# Side-chain edits in a minibinder for a DUF4625 domain-containing protein

The target was a DUF4625 domain-containing protein from Bacteroidia.

Target sequence: MKLKALFTLLTSFALLISACSKKDDIPSKPVISIHELGEGDTHGNDHTAKVGGDLHMDIDVVAEGKIDKIQVRIHPEGEHQNEGEHEEWEIDTTYTKFSGLKNTTFHEHLEIATTAEPGGYHFDFVVTDKEGNQSSAEADLQIVE

Starting binder sequence: QRKRIKFFLKEIKKKLKKEGEEYTLEEVEEVIKELGAKYKIKDNLLYVLYKGYAFLFINHPNRPIVLDPSSVYPVPEKYWEKVN

Structure prediction before any mutation:
């Protein structure tokens, strides 16, 4: 009787230890919502901006693990043919000023080079938290004359 | 888990009356009811329970909800019960 009770207790304890050691579904990854991406005076989040113009970004971030860094990446989609005097344009910018926050609005602007090739671009918004979790939000971006 | 997110968003977007990515909480609530899902709001996150997983969205009172695959983080239903 005592041996069966001890075995049962040990089995129950082992189950509790296993449950407490599970970390594969931690709900701590950053959550990202793109509200505006495009011309600074556009209200309809149309993902369009102009060569030589201003790119407005209005993006919410909630990170239970606290923000470590935010990276904005913009790259041409596919192969672009240079026509006229345009050049290939891309962005890979890291923002550390939001470090330590659990909740912020990333409300920033970028200047699009006057030489940027018009066409389709891939916009990638990457949030890394202090726990090492990473999330990204992606969008297509059209750059027009 | 990416497959679950894509399936969930596809089902929600099929029932939304307008195209786009920004929706009012009321519009999302209507679709949640049509899907037979439940929801909770806590700490600027909207949790939608659907087919054994909670899907997370950012919810601020003065801003629309954005339906974006990268903004959705599924967790098992047992974790949803811990949201007060």
């Amino acid at each position: 009787m005592k041996l069966k009770a001890l075995f049962t207790l040990l089995t129950s304890f082992a189950l509790l230890i296993s449950a407490c050691s599970k970390k594969d579904d931690i709900p701590s990854k950053p959550v990202i919502s793109i509200h505006e991406l495009g011309e600074g005076d556009t209200h309809g989040n149309d993902h369009t901006a102009k060569v030589g113009g201003d790119l407005h970004m209005d993006i919410d971030v909630v990170a239970e693990g606290k923000i470590d860094k935010i990276q904005v990446r913009i790259h041409p989609e596919g192969e672009h043919q240079n026509e006229g005097e345009h050049e290939e344009w891309e962005i890979d910018t890291t923002y550390t000023k939001f470090s330590g926050l659990k909740n912020t609005t990333f409300h920033e602007h970028l200047e699009i080079a006057t030489t940027a090739e018009p066409g389709g671009y891939h916009f990638d918004f990457v949030v890394t938290d202090k726990e090492g979790n990473q999330s990204s939000a992606e969008a297509d971006l059209q750059i027009v004359e | 888990q990416r497959k679950r997110i894509k399936f969930f968003l596809k089902e929600i977007k099929k029932k939304l009356k307008k195209e786009g990515e920004e929706y009012t909480l009321e519009e999302v609530e209507e679709v949640i009811k049509e899907l037979g899902a439940k929801y909770k709001i806590k700490d600027n996150l909207l949790y939608v329970l659907y087919k054994g997983y909670a899907f997370l969205f950012i919810n601020h009172p003065n801003r629309p909800i954005v339906l974006d695959p990268s903004s959705v983080y599924p967790v098992p239903e047992k974790y949803w019960e811990k949201v007060n």

All structures and outcomes described here were computed, and none was confirmed by experiment.

## 1. Ile58→Lys

Binding by the variant with binder edit Ile58→Lys was predicted to trail far behind that of the starting design, the first running best. From the binder's third strand, Ile58 had nestled against target Val31, Ile32, Ser33, Asp60, Val61 and Val62. Lysine yielded no reliable complex, probably because its charge was costly to bury in this largely nonpolar patch.

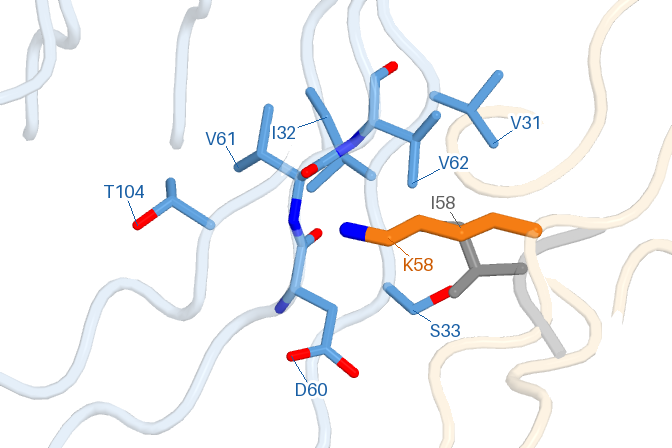
Ile58→Lys is overlaid on the earlier pose, with the old side chain gray, the new one orange and target residues, including Val31 and Val62, blue. Each close-up shows one of several predicted models, with close polar atoms joined by dashes; a bond that most other predictions lack is treated as absent in the text.

## 2. Arg63→His

For the Arg63→His variant, predicted affinity fell sharply relative to the running best. The loop arginine had formed salt bridges with target Asp58 and Asp60 and leaned against target His35. Histidine, shorter and mostly uncharged, presumably could not replace those bridges, and the binder's placement became uncertain.

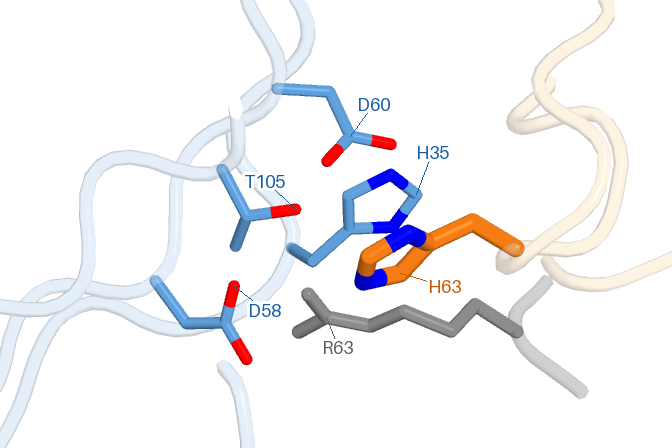
Arg63→His is shown with target His35, Asp58 and Asp60.

## 3. Ile58→Ser

The Ile58→Ser edit seemed to hurt modelled binding severely. No dependable pose emerged, suggesting that small, polar serine could not cover the surface around target Val31 and Val62 as isoleucine had.

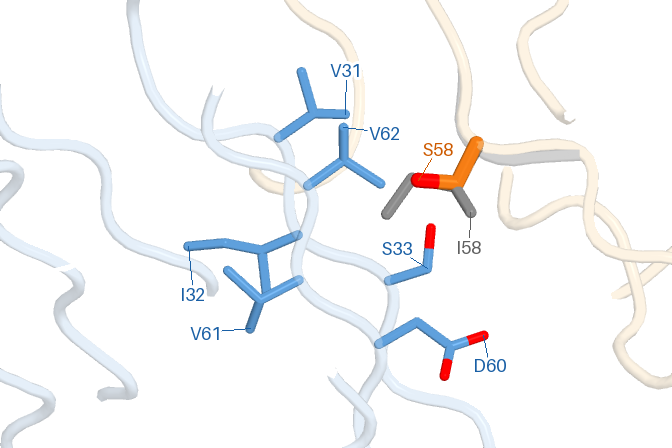
Ile58→Ser is overlaid on the earlier pose beside target Val31, Val61 and Val62.

## 4. Ile58→Met

As for Ile58→Met, the binder was expected to bind far worse than the running best. Although methionine is hydrophobic, it too left the docking unresolved. Together, the lysine, serine and methionine variants suggested that this patch required isoleucine's shape as well as its nonpolar character. Its β-branching also generally suits a strand.

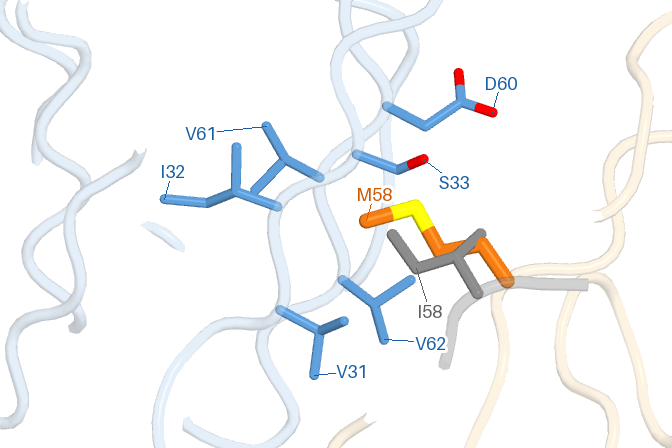
Ile58→Met is shown with target Val31, Ile32 and Val62.

## 5. Asn44→Thr and Pro64→His

With Asn44→Thr and Pro64→His, predicted binding was much looser than in the running best. Binder Asn44 had hydrogen-bonded to target Asn103, while binder Pro64 had rested against target His35. The variant could not be placed reliably, and the effects of the two loop edits could not be separated.

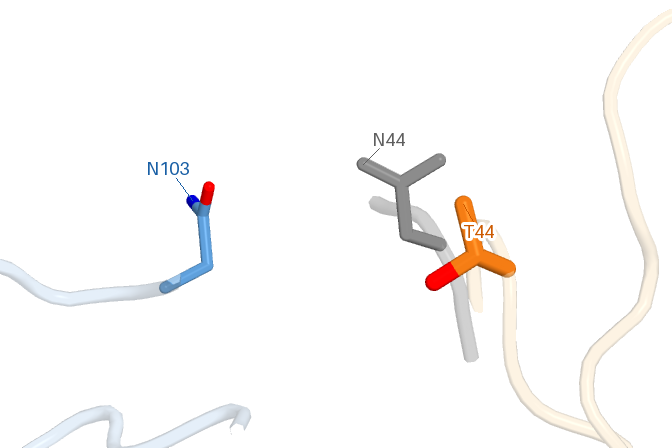
Asn44→Thr is shown with target Asn103.

## 6. Arg63→Asn

Computed binding by the Arg63→Asn variant fell far short of the running best. Neutral asparagine could not supply the salt bridges to target Asp58 and Asp60, and no convincing complex resulted. As with histidine, this pointed to a need for arginine's reach and positive charge.

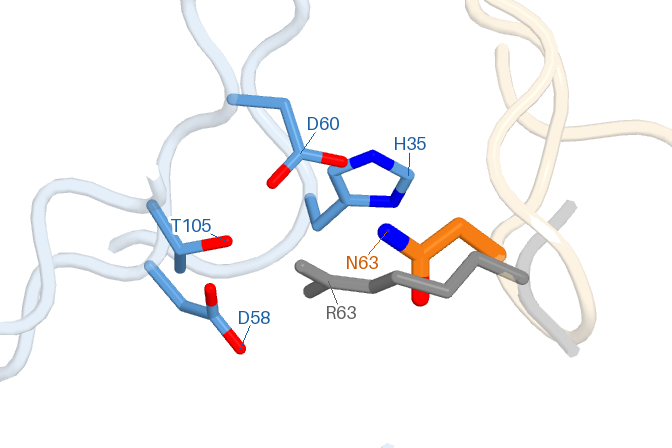
Arg63→Asn is overlaid on the earlier pose near target Asp58 and Asp60.

## 7. Asp68→Phe and Pro76→Asp

For the variant with Asp68→Phe and Pro76→Asp, expected affinity fell below that of the running best. Neither original loop residue had touched the target consistently, yet the pose became uncertain. The contacts did not explain the loss.

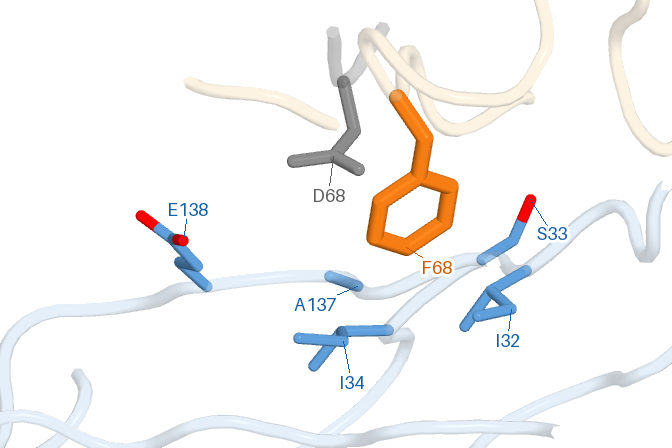
Asp68→Phe is overlaid on the earlier pose with target Ile34, Ala137 and Glu138.

## 8. Val66→Lys and Val75→Phe

The Val66→Lys and Val75→Phe edits seemed to help predicted binding greatly, and this variant became the running best. Binder Val66 had lain against target His35. Lysine kept that contact, reached target Ser33 and hydrogen-bonded to the backbone of target Ile34. Binder Val75 had lacked a steady partner, whereas the larger phenylalanine met target Ile26.

Elsewhere, binder Tyr73 gained a hydrogen bond to the backbone of target Ile32, binder Asp43 came near the similarly charged target Glu64, and binder Ile58 lost touch with target Ser33. The added hydrogen bonding and nonpolar packing plausibly drove the gain, but neither edit could be credited alone.

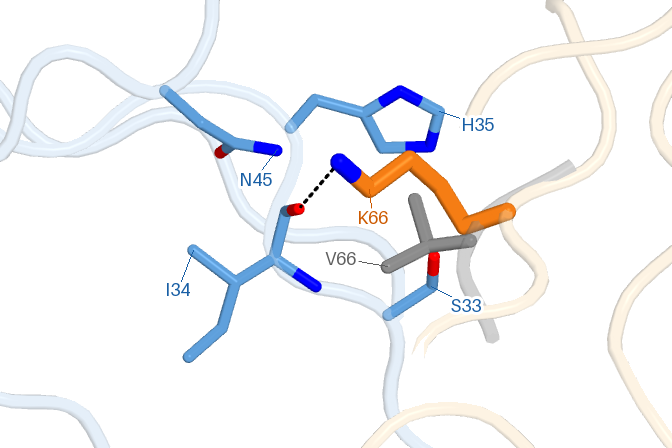
Val66→Lys is shown with target Ser33, Ile34 and His35.

## 9. Ser71→Arg and Tyr73→Arg

As for Ser71→Arg with Tyr73→Arg, modelled binding ended up far worse than in the running best. Binder Ser71 had touched target Ser33, and binder Tyr73 had engaged target Val31 and the Ile32 backbone. With both replaced, no clear binding mode remained. Long, charged side chains may have fitted this surface poorly, though either edit could have been responsible.

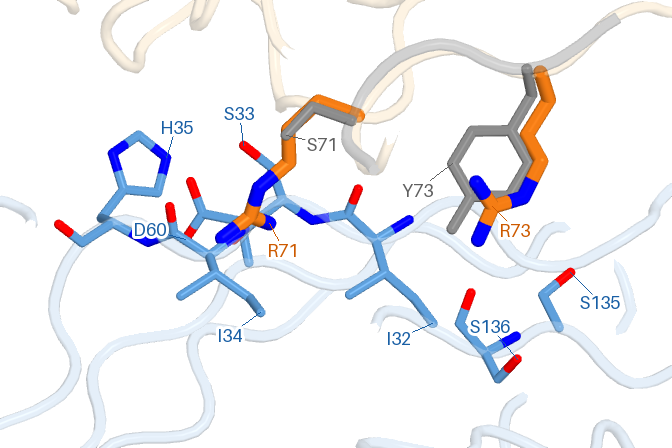
Ser71→Arg and Tyr73→Arg are overlaid on the earlier pose near target Ile32 and Ser33.

## 10. Asp43→Met

With Asp43→Met, binding was predicted to be looser than in the running best. The edit removed a negative charge near target Glu64, but methionine found no lasting contact, and binder Tyr73 lost its hydrogen bond to target Ile32. That loss may have outweighed any relief from repulsion.

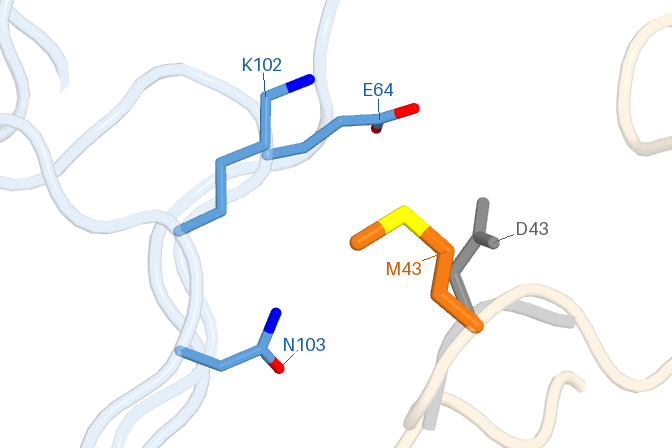
Asp43→Met is shown with target Glu64, Lys102 and Asn103.

## 11. Tyr73→Ile

Predicted binding by the Tyr73→Ile variant trailed that of the running best by a wide margin. Tyrosine had both covered target Val31 and hydrogen-bonded to the backbone of target Ile32. Isoleucine offered neither an aromatic ring nor a hydroxyl, which may explain why the binder no longer docked convincingly.

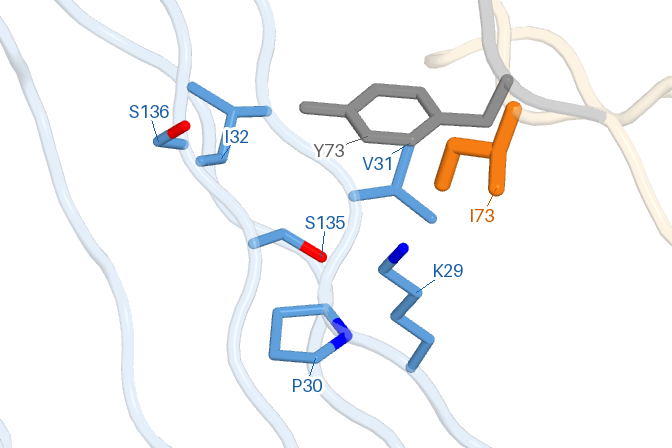
Tyr73→Ile is overlaid on the earlier pose beside target Val31 and Ile32.

## 12. Pro64→Tyr

For the Pro64→Tyr variant, computed affinity dropped steeply relative to the running best. Proline had sat against target His35, whereas tyrosine gave no trustworthy pose. Proline's compact, rigid ring may have shaped the loop carrying binder Arg63, a reading also consistent with the earlier variant containing Pro64→His.

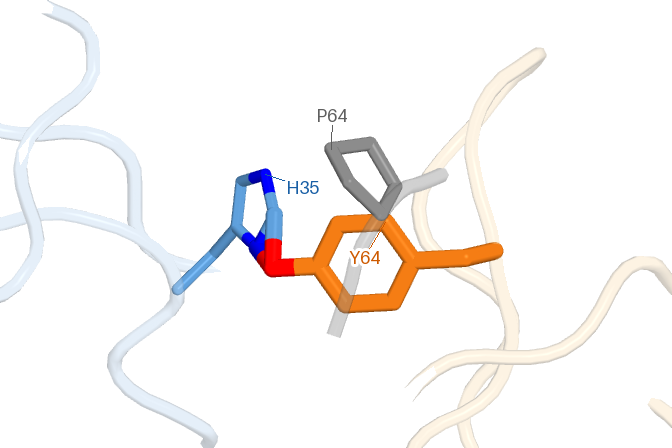
Pro64→Tyr is shown with target His35.

## 13. Glu22→Lys and Asp43→Leu

The Glu22→Lys and Asp43→Leu edits seemed to hurt predicted binding badly. Binder Glu22 had only grazed target His35, and binder Asp43 had lain near target Glu64. The new complex was too uncertain to interpret. The loss echoed Asp43→Met, but the charge reversal at binder position 22 might also have contributed.

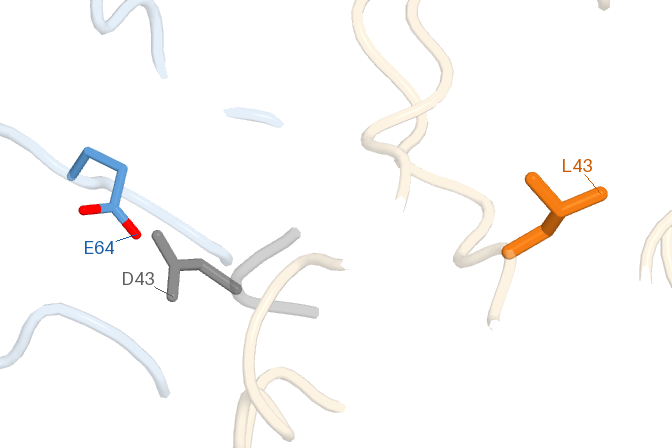
Asp43→Leu is overlaid on the earlier pose near target Glu64.

## 14. Val83→Leu

As for Val83→Leu, the binder was expected to bind better, and it became the running best. Leucine, like valine, merely brushed target Ile26. Meanwhile, binder Asn44 lost its hydrogen bond to target Asn103, and binder Leu56 lost contact with target Val31. These changes left the improvement unexplained.

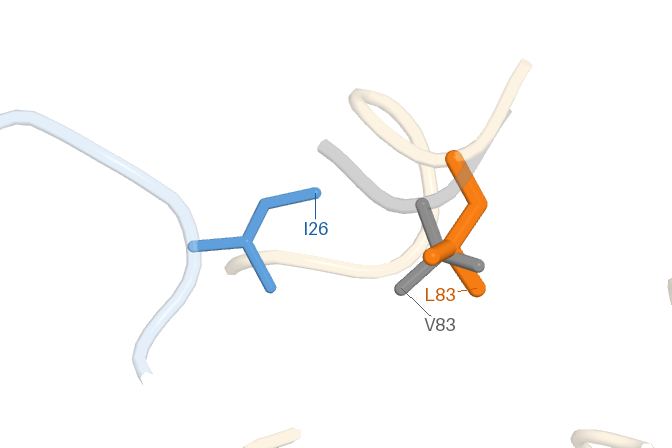
Val83→Leu is shown with target Ile26.

## 15. His60→Leu

With His60→Leu, modelled binding was tighter than in the running best, and the edit was carried forward. The loop histidine had contacted target Asp60 and Val62. Leucine retained both and added target Asn103. Binder Glu22 also gained a hydrogen bond to target His35, binder Asn44 met target Val62, and binder Leu56 returned to target Val31. A nonpolar side chain probably fitted better beside that Val62, letting the surrounding interface settle.

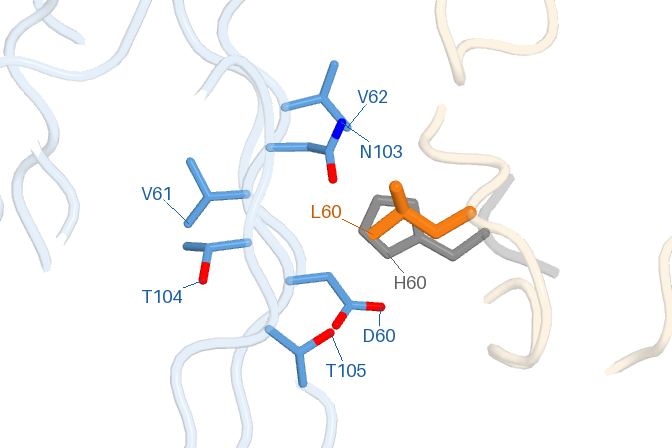
His60→Leu is shown with target Asp60, Val62 and Asn103.

## 16. Leu56→Met and Ser70→Ile

Binding by the variant with Leu56→Met and Ser70→Ile was predicted to lag far behind the running best. The binder shifted: its strand residue 56 exchanged target Val31 for Pro27, while its loop residue 70, formerly skimming target Ile32, now pressed on Val31. Binder Leu45 lost target Val31 and Val62, and binder Asp43 moved from target Glu64 to Ile26. New contacts, including a hydrogen bond from binder Asn44 to target Asn103, apparently could not offset the disrupted strand packing. Neither edit was tested alone.

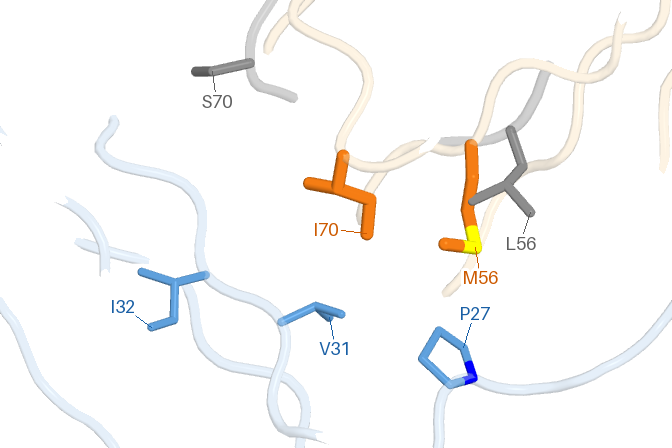
Leu56→Met and Ser70→Ile are shown with target Pro27, Val31 and Ile32, with the old binder overlaid on the new pose.

## 17. Asp43→Asn

For the Asp43→Asn variant, predicted affinity stayed about level with the running best, and the edit was not kept. Asparagine remained against target Glu64 and replaced the like-charge pairing with a hydrogen bond. Alongside the methionine and leucine variants, this suggested that a short, polar side chain mattered more here than removing the charge.

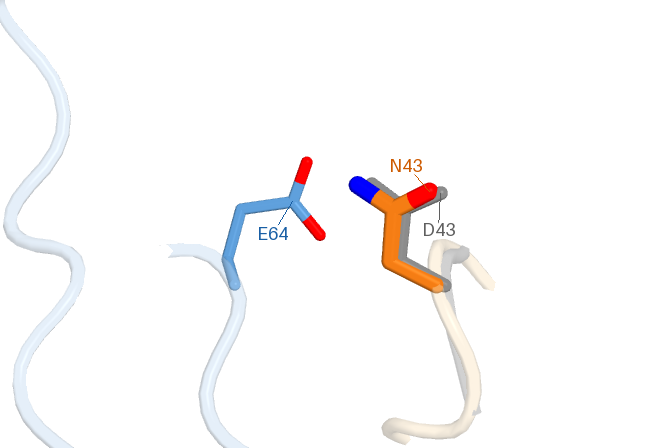
Asp43→Asn is shown with target Glu64.

## The resulting design and the target's preferences

The overall best was variant 15, which carried Val66→Lys, Val75→Phe, Val83→Leu and His60→Leu and was predicted to bind far better than the starting design.

Final binder sequence: QRKRIKFFLKEIKKKLKKEGEEYTLEEVEEVIKELGAKYKIKDNLLYVLYKGYAFLFINLPNRPIKLDPSSVYPFPEKYWEKLN

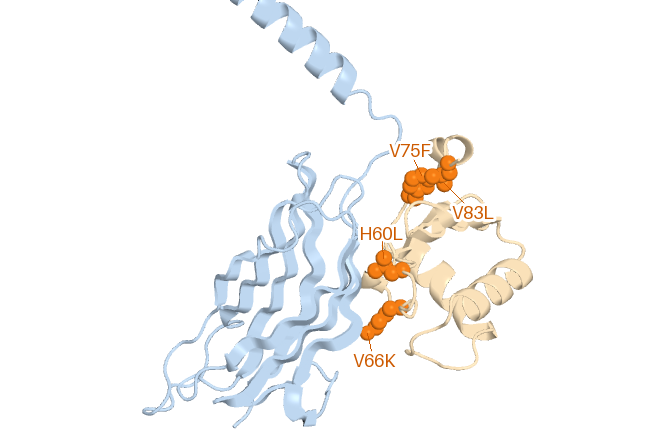
The final complex is shown with the target pale blue, the binder pale orange and side chains differing from the start as orange spheres.

The predictions favored a hydrophobic center over target Val31 and Val62, supplied by binder Leu45, Leu56, Ile58 and Leu60, with isoleucine strongly preferred at position 58. Beside it, they favored long, positive binder Arg63 against target Asp58 and Asp60, and compact binder Pro64 against target His35. The best model also had binder Lys66 and Tyr73 hydrogen-bonding to the target backbone and binder Phe75 covering target Ile26, although Lys66 and Phe75 were only tested together. Leucine was preferred at binder position 83 for unclear reasons, and either aspartate or asparagine served at position 43.

On the binder, the predictions disfavored charged, small polar or flexible replacements for Ile58, shorter neutral replacements for Arg63, a bulky aromatic in place of Pro64, loss of Tyr73, hydrophobic residues at position 43, and edits that drew Leu45 away from the target's valines.